# Fitting a nanobody to a helix and strand of RusA

A tryptophan on a helix sat at the centre of the modelled binding site on Holliday junction resolvase RusA, a prophage-encoded endonuclease from Allisonella. Its broad indole ring offered a nanobody (VHH) both a packing surface and a hydrogen-bond donor. All structures and binding effects described here were computed, and none was measured.

Target sequence: MKLIYEGKLPSLNELVDKGRTNRYVGARFKKRLTNKLAWIFKAQAKGKRYQEHVNIAIHCYEGSYRRDDDNVLSGACKVILDSLQVAGIIKNDSPRYVHLKPERFQSEDKSYYTVVEIEEADE

Starting nanobody: QVQLVESGGGLVQPGGSLRLSCAASGFTISDYLLTWVRQAPGKGPEWIADILDSFSFNRDDSTKGRFTISRDNAKNTLYLQMTSLKPEDTALYYCTAVDPSTPPGPGSPRYRGPGTQVTVSS

Predicted starting complex, target first:
């Protein structure tokens, strides 16, 4: 199954900086973003759910070179895995059930988007 | 005060076209998950399509390819473009709005308009 988010996701540093401003602001920001993505992914999934082990590829397309790969990937993985759980698409994000493969790409048109590919795994 | 007001319904022949409008006041539609729903007499509600940000979603296979959801943020208005109308499309059509900062689920709060009647007959 292929899911897409068109937009710029926060890096890990950007998520941390929101929490330093005010812990309620940081928590509310992350929760609102997680819920928004959960609505988008649930609509794209059309009721498909995974109860078994899954492979999840998270392909982050960056529109510039200004953000470090590790911060981009860590931020995106955090929000996307939480969103997939809130949407009911996956059971949980534990390593027992989820094999995660994040990767950063440079977009050709300077746009920011993330492609999430989920498939059942044998494990 | 929050309002959603639908318009553009009416009587139309099979194969015809209509564009429904849902004008919003009291909130900014670009911040909300917006949905078109229809309900025929004696039937349950049918969710047709949603729009959130740049994403639109078809939820009803019977209207896929015939009905298109869109919005105009400057006019604070949601649209449903309907083509190739069939007698089975006869229903009350209404829009809903949900704050996407809530998790998806059956208990999610929604604003709803009164609806506009679409009747497709010879």
């Amino acid at each position: 199954m292929k899911l897409i988010y068109e937009g710029k996701l926060p890096s890990l540093n950007e998520l941390v900086d929101k929490g330093r401003t005010n812990r309620y602001v940081g928590a509310r920001f992350k929760k609102r973003l997680t819920n928004k993505l959960a609505w988008i992914f649930k609509a794209q999934a059309k009721g498909k759910r995974y109860q078994e082990h899954v492979n999840i590829a998270i392909h982050c397309y960056e529109g510039s070179y200004r953000r470090d790969d590790d911060n981009v990937l860590s931020g995106a993985c955090k929000v996307i895995l939480d969103s997939l759980q809130v949407a009911g698409i996956i059971k949980n994000d534990s390593p027992r059930y989820v094999h995660l493969k994040p990767e950063r790409f440079q977009s050709e048109d300077k746009s920011y988007y993330t492609v999430v590919e989920i498939e059942e795994a044998d494990e | 005060q929050v309002q959603l007001v639908e318009s553009g319904g009416g009587l139309v022949q099979p194969g015809g076209s209509l564009r429904l409008s849902c004008a919003a006041s009291g909130f900014t539609i670009s911040d909300y998950l917006l949905t078109w729903v229809r309900q025929a007499p004696g039937k349950g509600p049918e969710w047709i399509a949603d729009i959130l940000d740049s994403f639109s979603f078809n939820r009803d296979d019977s209207t896929k390819g015939r009905f298109t959801i869109s919005r105009d943020n400057a006019k604070n208005t949601l649209y449903l473009q309907m083509t190739s109308l069939k007698p089975e499309d006869t229903a009350l059509y209404y829009c809903t709005a949900v704050d996407p900062s809530t998790p998806p689920g059956p208990g999610s709060p929604r604003y709803r308009g009164p609806g506009t009647q679409v009747t497709v007959s010879s």

Numbering is sequential along each chain and follows no antibody scheme. Initially, the binder's Leu33, Val98, Pro104 and Ser108 surrounded that tryptophan, target Trp39, while CDR2 reached from the helix to a neighbouring strand. Each step was made on, and compared with, the best design so far, called the parent sequence.

## The helix face and its borders

Step 1, T102A in CDR3, gave a poorer predicted binder. Binder Thr102 had formed a backbone hydrogen bond with target Trp39, and the alanine variant could not be placed reliably. Alanine retains the backbone groups, so the threonine side chain may have helped to shape the loop.

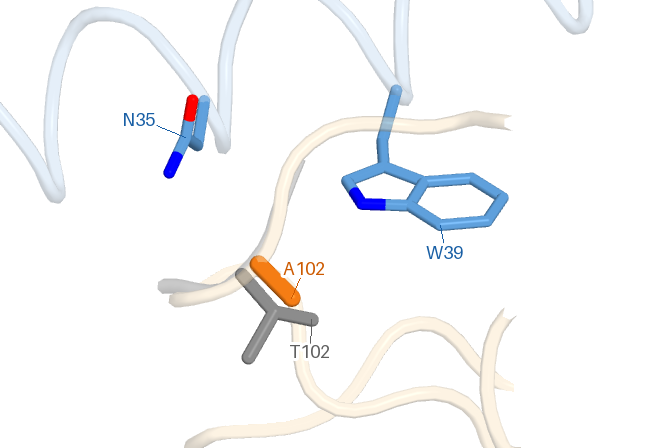
T102A is shown near target Asn35 and Trp39, with the old side chain gray, the new one orange and target residues blue. Dashes in these pictures mark polar contacts in a single prediction; the text follows the consensus of the predictions, so the two can differ.

Step 2 combined L33D in CDR1 with S101R in CDR3 and was expected to reduce affinity sharply. Binder Leu33 had rested against target Trp39, while binder Ser101 had touched target Arg32 and made a backbone hydrogen bond with Asn35. No convincing pose remained. A carboxylate against the indole or a positive charge beside an arginine could each have been responsible.

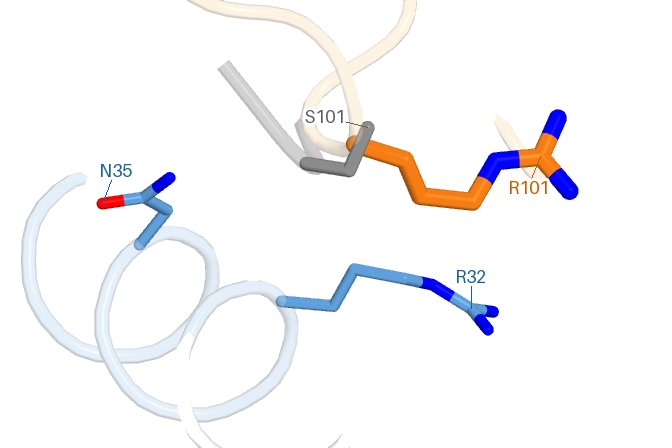
S101R appears beside target Arg32 and Asn35, with the variant laid onto the earlier pose.

In step 3, with D53R and F55K in CDR2, the modelled interface deteriorated badly. Binder Asp53 had formed a salt bridge with target Lys36, and binder Phe55 had covered target Tyr5, Glu6 and Ile40. The variant had no dependable pose, plausibly because the swaps turned an attraction into a repulsion and put a charge on a partly hydrophobic patch.

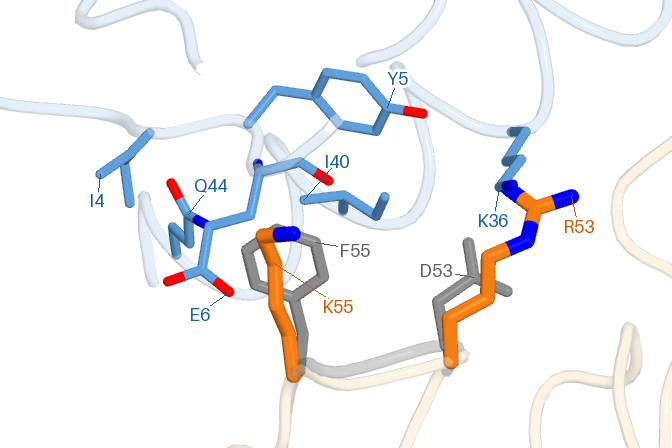
D53R and F55K are laid onto the earlier pose near target Tyr5, Glu6, Lys36 and Ile40.

Step 4 paired S54K in CDR2 with R110F in CDR3 and produced a much poorer predicted binder. Binder Ser54 had only grazed target Glu6, as binder Arg110 had target Trp39. Such light contacts did not explain why the variant lacked a reliable pose. The starting design remained the parent sequence.

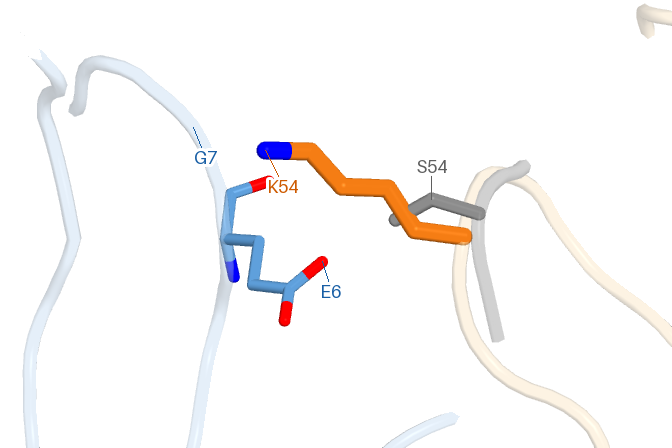
S54K is shown near target Glu6 and Gly7, with the variant overlaid on the earlier pose.

Step 5, L33Y with T102L, was expected to enhance affinity, and both swaps were carried forward. The nanobody shifted: its Tyr33 lay against target Lys36 rather than Trp39, and its backbone hydrogen bond at position 102 moved from target Trp39 to Asn35. Binder Asp31 gained a salt bridge with target Arg28 and a backbone hydrogen bond with Arg32, and binder Asp50 paired with target Lys36. In exchange, binder Leu52, Asp53 and Phe55 let go of target Ile40, Lys36 and Tyr5, respectively. The new polar contacts may have outweighed those losses, but neither swap could be credited alone.

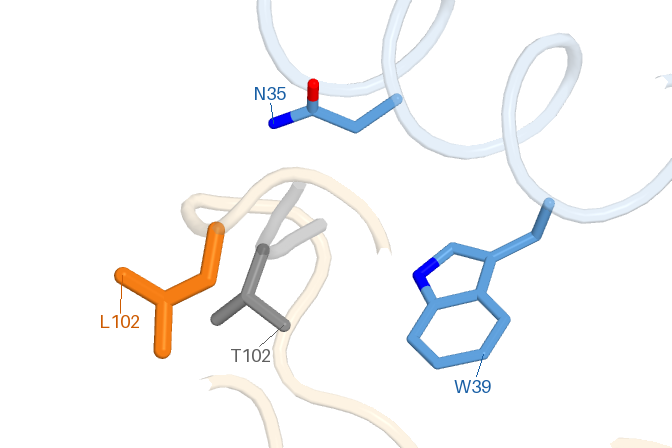
T102L is shown with target Asn35 and Trp39.

## The strand beside the helix

With F55Q in step 6, the modelled interface improved, and glutamine entered the parent sequence. In the shifted pose, binder Phe55 had leaned on target Phe29. Gln55 instead hydrogen-bonded to the backbone of target Ile4 and Glu6 and lay against Tyr5 and Glu6. An amide can both donate and accept hydrogen bonds, which probably suited the strand's exposed backbone better than a phenyl ring did.

The pose moved again, returning binder Tyr33, Leu52 and Asp53 to target Trp39, Ile40 and Lys36, respectively. Binder Asp31 lost its recently gained contacts.

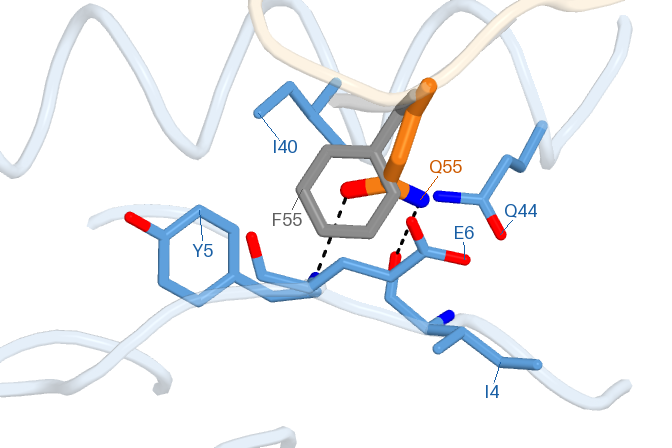
F55Q appears near target Ile4, Tyr5 and Glu6, with the old binder laid onto the new pose.

## The CDR3 prolines along the helix

Step 7, P100L, made a poorer predicted binder. Binder Pro100 had nestled against target Lys36, with a hydrogen bond between their backbones. Leucine spread across target Arg32, Asn35 and Lys36 and made a backbone hydrogen bond with Asn35. As the pose shifted, binder Trp47 reached target Trp39 and Ile40, but the contacts that binder Tyr33, Leu52 and Asp53 had regained were lost. The rigid proline may have kept the loops in register with the helix.

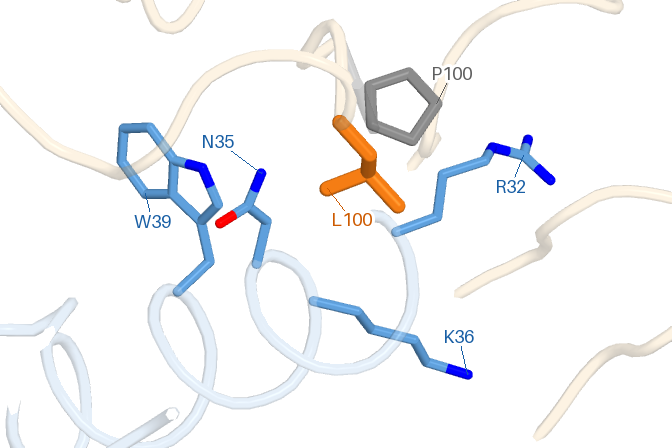
P100L is shown against target Arg32, Asn35, Lys36 and Trp39, with the old binder laid onto the new pose.

P104L, in step 8, was expected to reduce affinity greatly. Binder Pro104 had fitted against target Ala38, Trp39 and Lys42, and no trustworthy pose emerged with leucine. Hydrophobicity alone seemed insufficient here; the compact ring or its restraint on the backbone probably mattered.

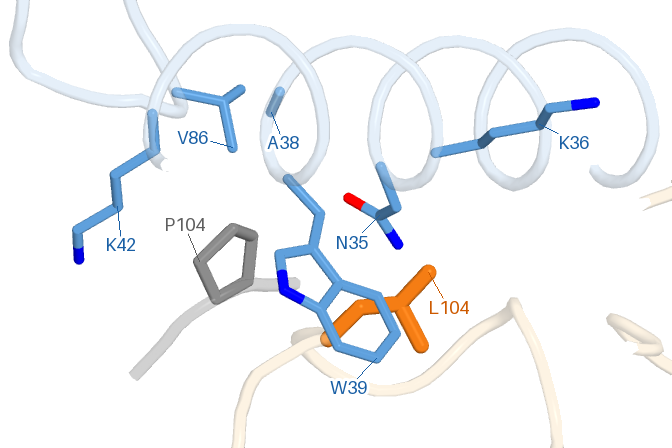
P104L is shown among target residues including Ala38, Trp39, Lys42 and Val86.

## CDR2 and the tryptophan's neighbours

Step 9 joined Q55F to L102A, and the modelled interface deteriorated severely. Binder residue 55 left the strand for target Phe29, and the backbone hydrogen bond of binder residue 102 switched from target Trp39 to Asn35. The shift also broke the hydrogen bonds from binder Pro100 to target Lys36 and from binder Ser101 to target Arg32. Given steps 1 and 6, either swap could have contributed.

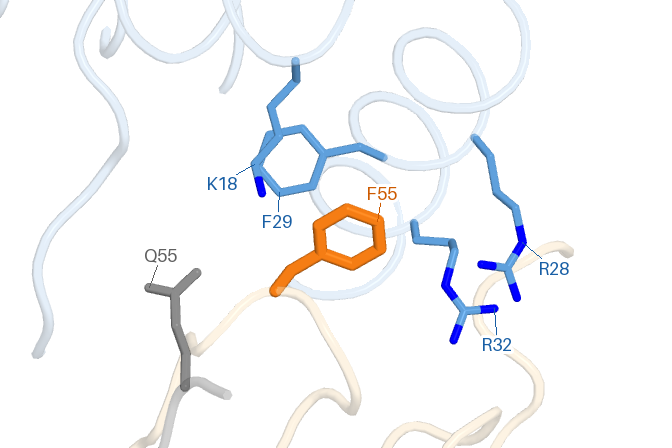
Q55F appears near target Arg28, Phe29 and Arg32, with the old binder overlaid on the new pose.

Y33F with Q55F, step 10, yielded a far poorer predicted binder. Binder Phe33 stayed on target Trp39 and added Ala43. Binder Phe55 covered target Tyr5, Glu6 and Ile40, but its ring could not hydrogen-bond to the strand. Together with step 6, this pointed to the missing amide as the likelier cause.

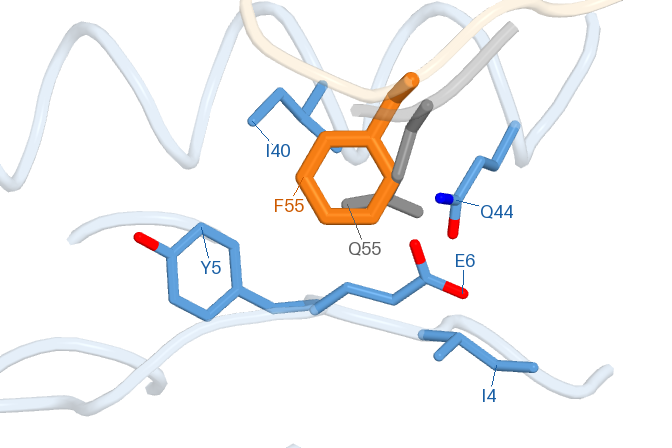
Q55F is shown with target Ile4, Tyr5, Glu6, Ile40 and Gln44.

Step 11 introduced D53E and S108T, giving a better predicted binder that became the parent sequence. Binder Glu53 kept the packing and salt bridge that aspartate had made with target Lys36. Binder Thr108 brushed target Trp39, where serine had by then had no steady contact. The longer acid may have reached the lysine more comfortably, or the added methyl may have helped, but the contacts changed too little to say.

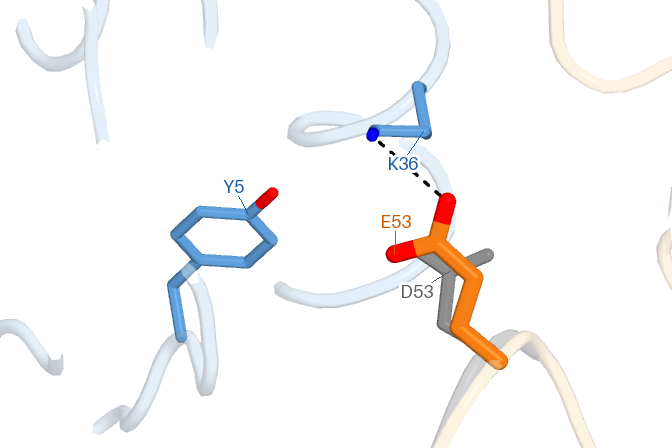
D53E is shown beside target Tyr5 and Lys36.

In step 12, S54V with V98L was expected to reduce affinity substantially. Binder Ser54 had been hydrogen-bonded to target Glu6, whereas valine, with no hydroxyl, made no lasting contact. Binder Leu98 still touched target Trp39, but the pose shifted. Binder Glu53 lost target Lys36, binder Leu52 slid from target Ile40 to Lys36, and binder Asp31 returned to target Arg28 and Arg32. The lost hydrogen bond and extra bulk at the tryptophan were both plausible causes.

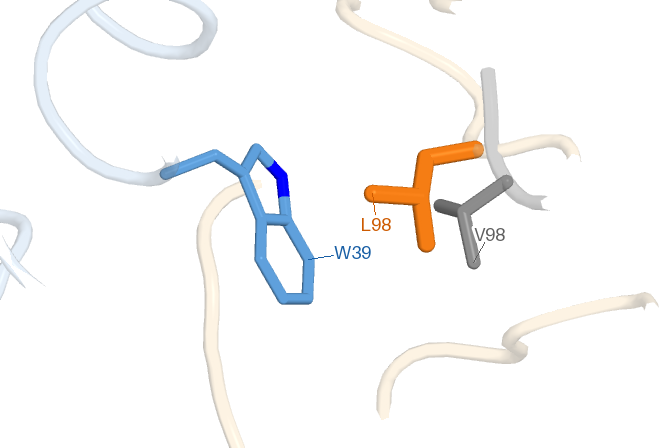
V98L is shown against target Trp39.

## Around the indole ring

Step 13, V98S, left predicted affinity about the same, and the parent sequence was retained. Serine touched target Trp39 as valine had, although binder Pro100 no longer packed against target Lys36. Position 98 apparently did not need a hydrophobic side chain.

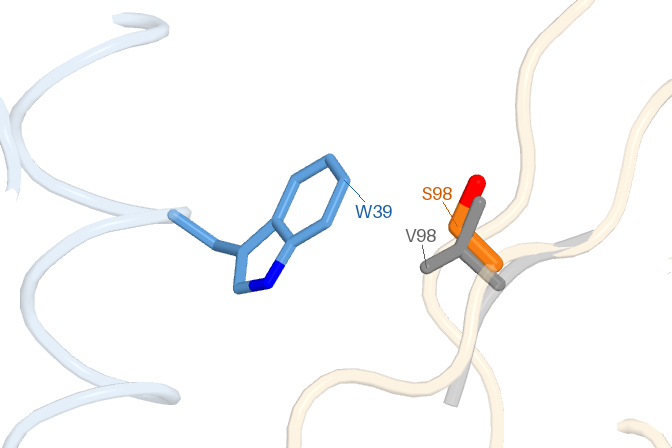
V98S is shown next to target Trp39.

With Y33F and L102T in step 14, the modelled interface held roughly level, and neither swap was kept. Binder Phe33 contacted target Trp39 and Ala43, and binder Thr102 preserved the backbone hydrogen bond with that tryptophan. New packing of binder Leu52 on target Lys36 and binder Thr108 on target Trp39 brought no net benefit. The tyrosine hydroxyl therefore looked dispensable, which strengthened the case against Q55F in step 10.

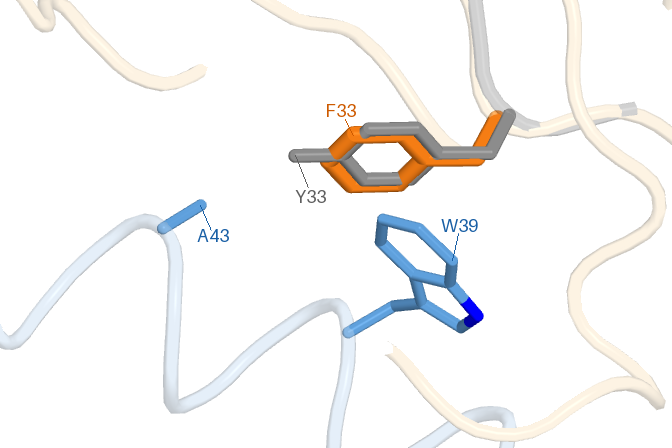
Y33F is shown with target Trp39 and Ala43.

Step 15, D50I in CDR2, gave a much poorer predicted binder. Binder Asp50 had only skimmed target Ala43, whereas isoleucine pressed against Trp39. Binder Tyr33 and Trp47 also gained helix contacts. However, binder Ser54 lost its hydrogen bond to target Glu6, and binder Gln55 lost its bond to target Ile4 and its packing on Tyr5. The extra contact with the helix seemed to come at the expense of a more valuable hold on the strand.

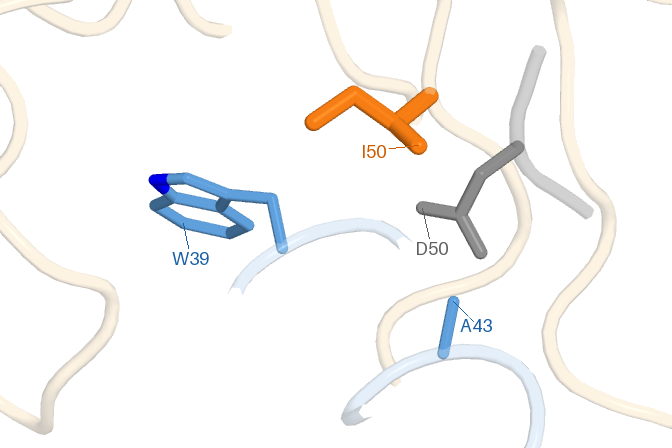
D50I is shown near target Trp39 and Ala43.

## The polar ends of the site

Step 16 combined Y33I and S101A and was expected to reduce affinity. Binder Ile33 still met target Trp39, and binder Thr108 gained packing there. Binder Ala101 kept its contact with target Arg32 and its backbone hydrogen bond with Asn35, but lost serine's hydrogen bond to the arginine. The cost could have come from removing the ring, the serine hydroxyl or both.

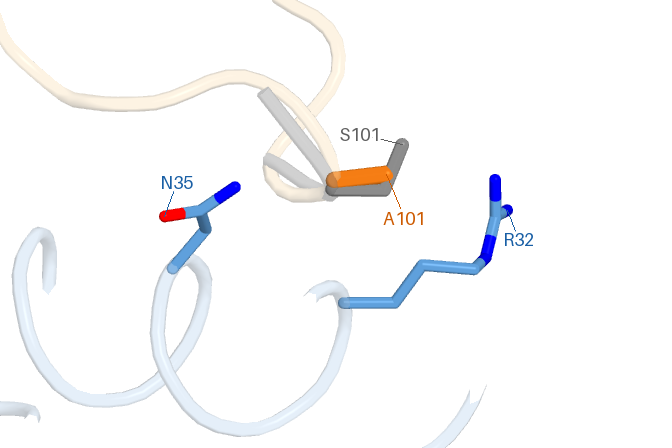
S101A is shown beside target Arg32 and Asn35.

S101T alone, in step 17, was about as good a predicted binder as the parent sequence and was not adopted. Threonine made the same contacts as alanine had, likewise without a hydrogen bond to target Arg32. That bond thus appeared optional, making Y33I the stronger suspect in step 16.

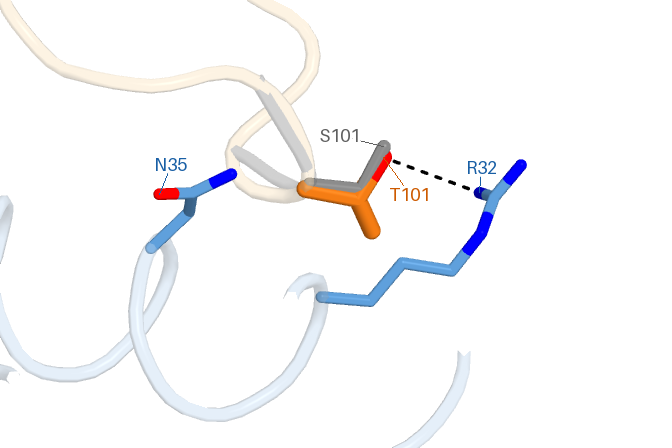
S101T is shown with target Arg32 and Asn35.

In step 18, Q55F with P103G, the modelled interface deteriorated markedly. Binder Phe55 again packed by the strand without hydrogen-bonding to it. Binder Pro103 had rested on target Asn35, while glycine only grazed Asn35 and Trp39. Binder Pro104 gained target Val86, but binder Phe57 lost target Gln44. Losing the glutamine probably hurt, and glycine may also have loosened CDR3.

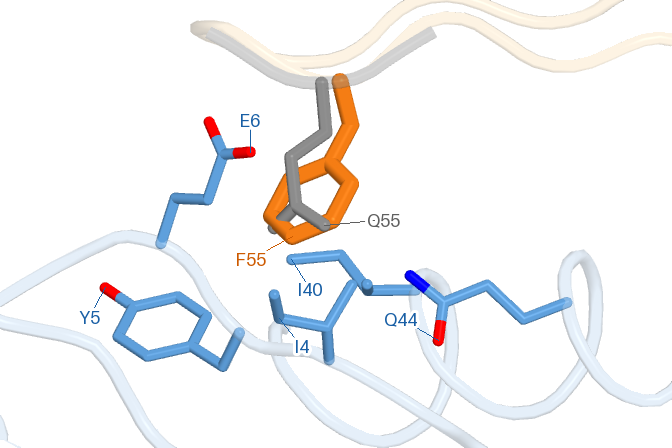
Q55F is shown near target Ile4, Tyr5, Glu6, Ile40 and Gln44.

## The whole interface

The best design came from step 11 and carried L33Y, D53E, F55Q, T102L and S108T. It was a far better predicted binder than the start, with a confidently modelled interface.

Final nanobody: QVQLVESGGGLVQPGGSLRLSCAASGFTISDYYLTWVRQAPGKGPEWIADILESQSFNRDDSTKGRFTISRDNAKNTLYLQMTSLKPEDTALYYCTAVDPSLPPGPGTPRYRGPGTQVTVSS

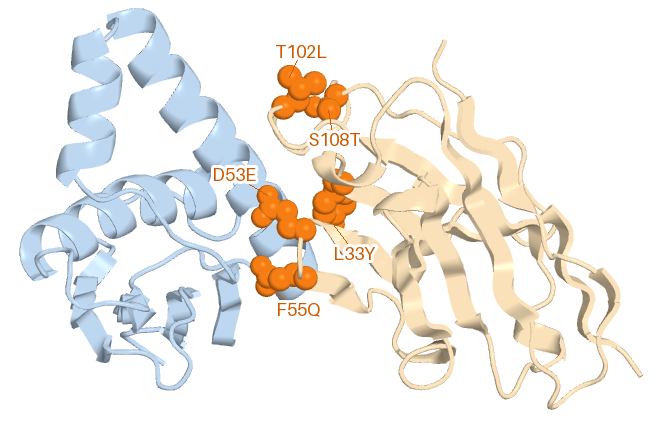
The final complex is shown with the target pale blue, the binder pale orange and the side chains that differ from the start as orange spheres.

The predictions favored a binder that held the strand and the helix together. At the strand, that meant glutamine at binder position 55, bonding to the backbone of target Ile4 and Glu6, probably helped by binder Ser54. On the helix, they favored an acid at position 53 facing target Lys36 and, apparently, an aromatic ring at 33 against target Trp39. Binder Leu52 and Phe57 covered target Ile40, and binder Asn58 and Asp61 engaged target Lys46, though these positions were never varied.

In CDR3, the predictions favored proline at 100 and 104, and possibly at 103. They accepted valine or serine at 98, serine or threonine at 101, and leucine or threonine at 102. They disfavored alanine at 102, phenylalanine in place of Gln55, and the paired swaps that added positive charge to CDR2 or put charges at 33 and 101. They also disfavored isoleucine at 50 and leucine at 100, where added hydrophobic contact came with the loss of hydrogen bonds or a salt bridge elsewhere.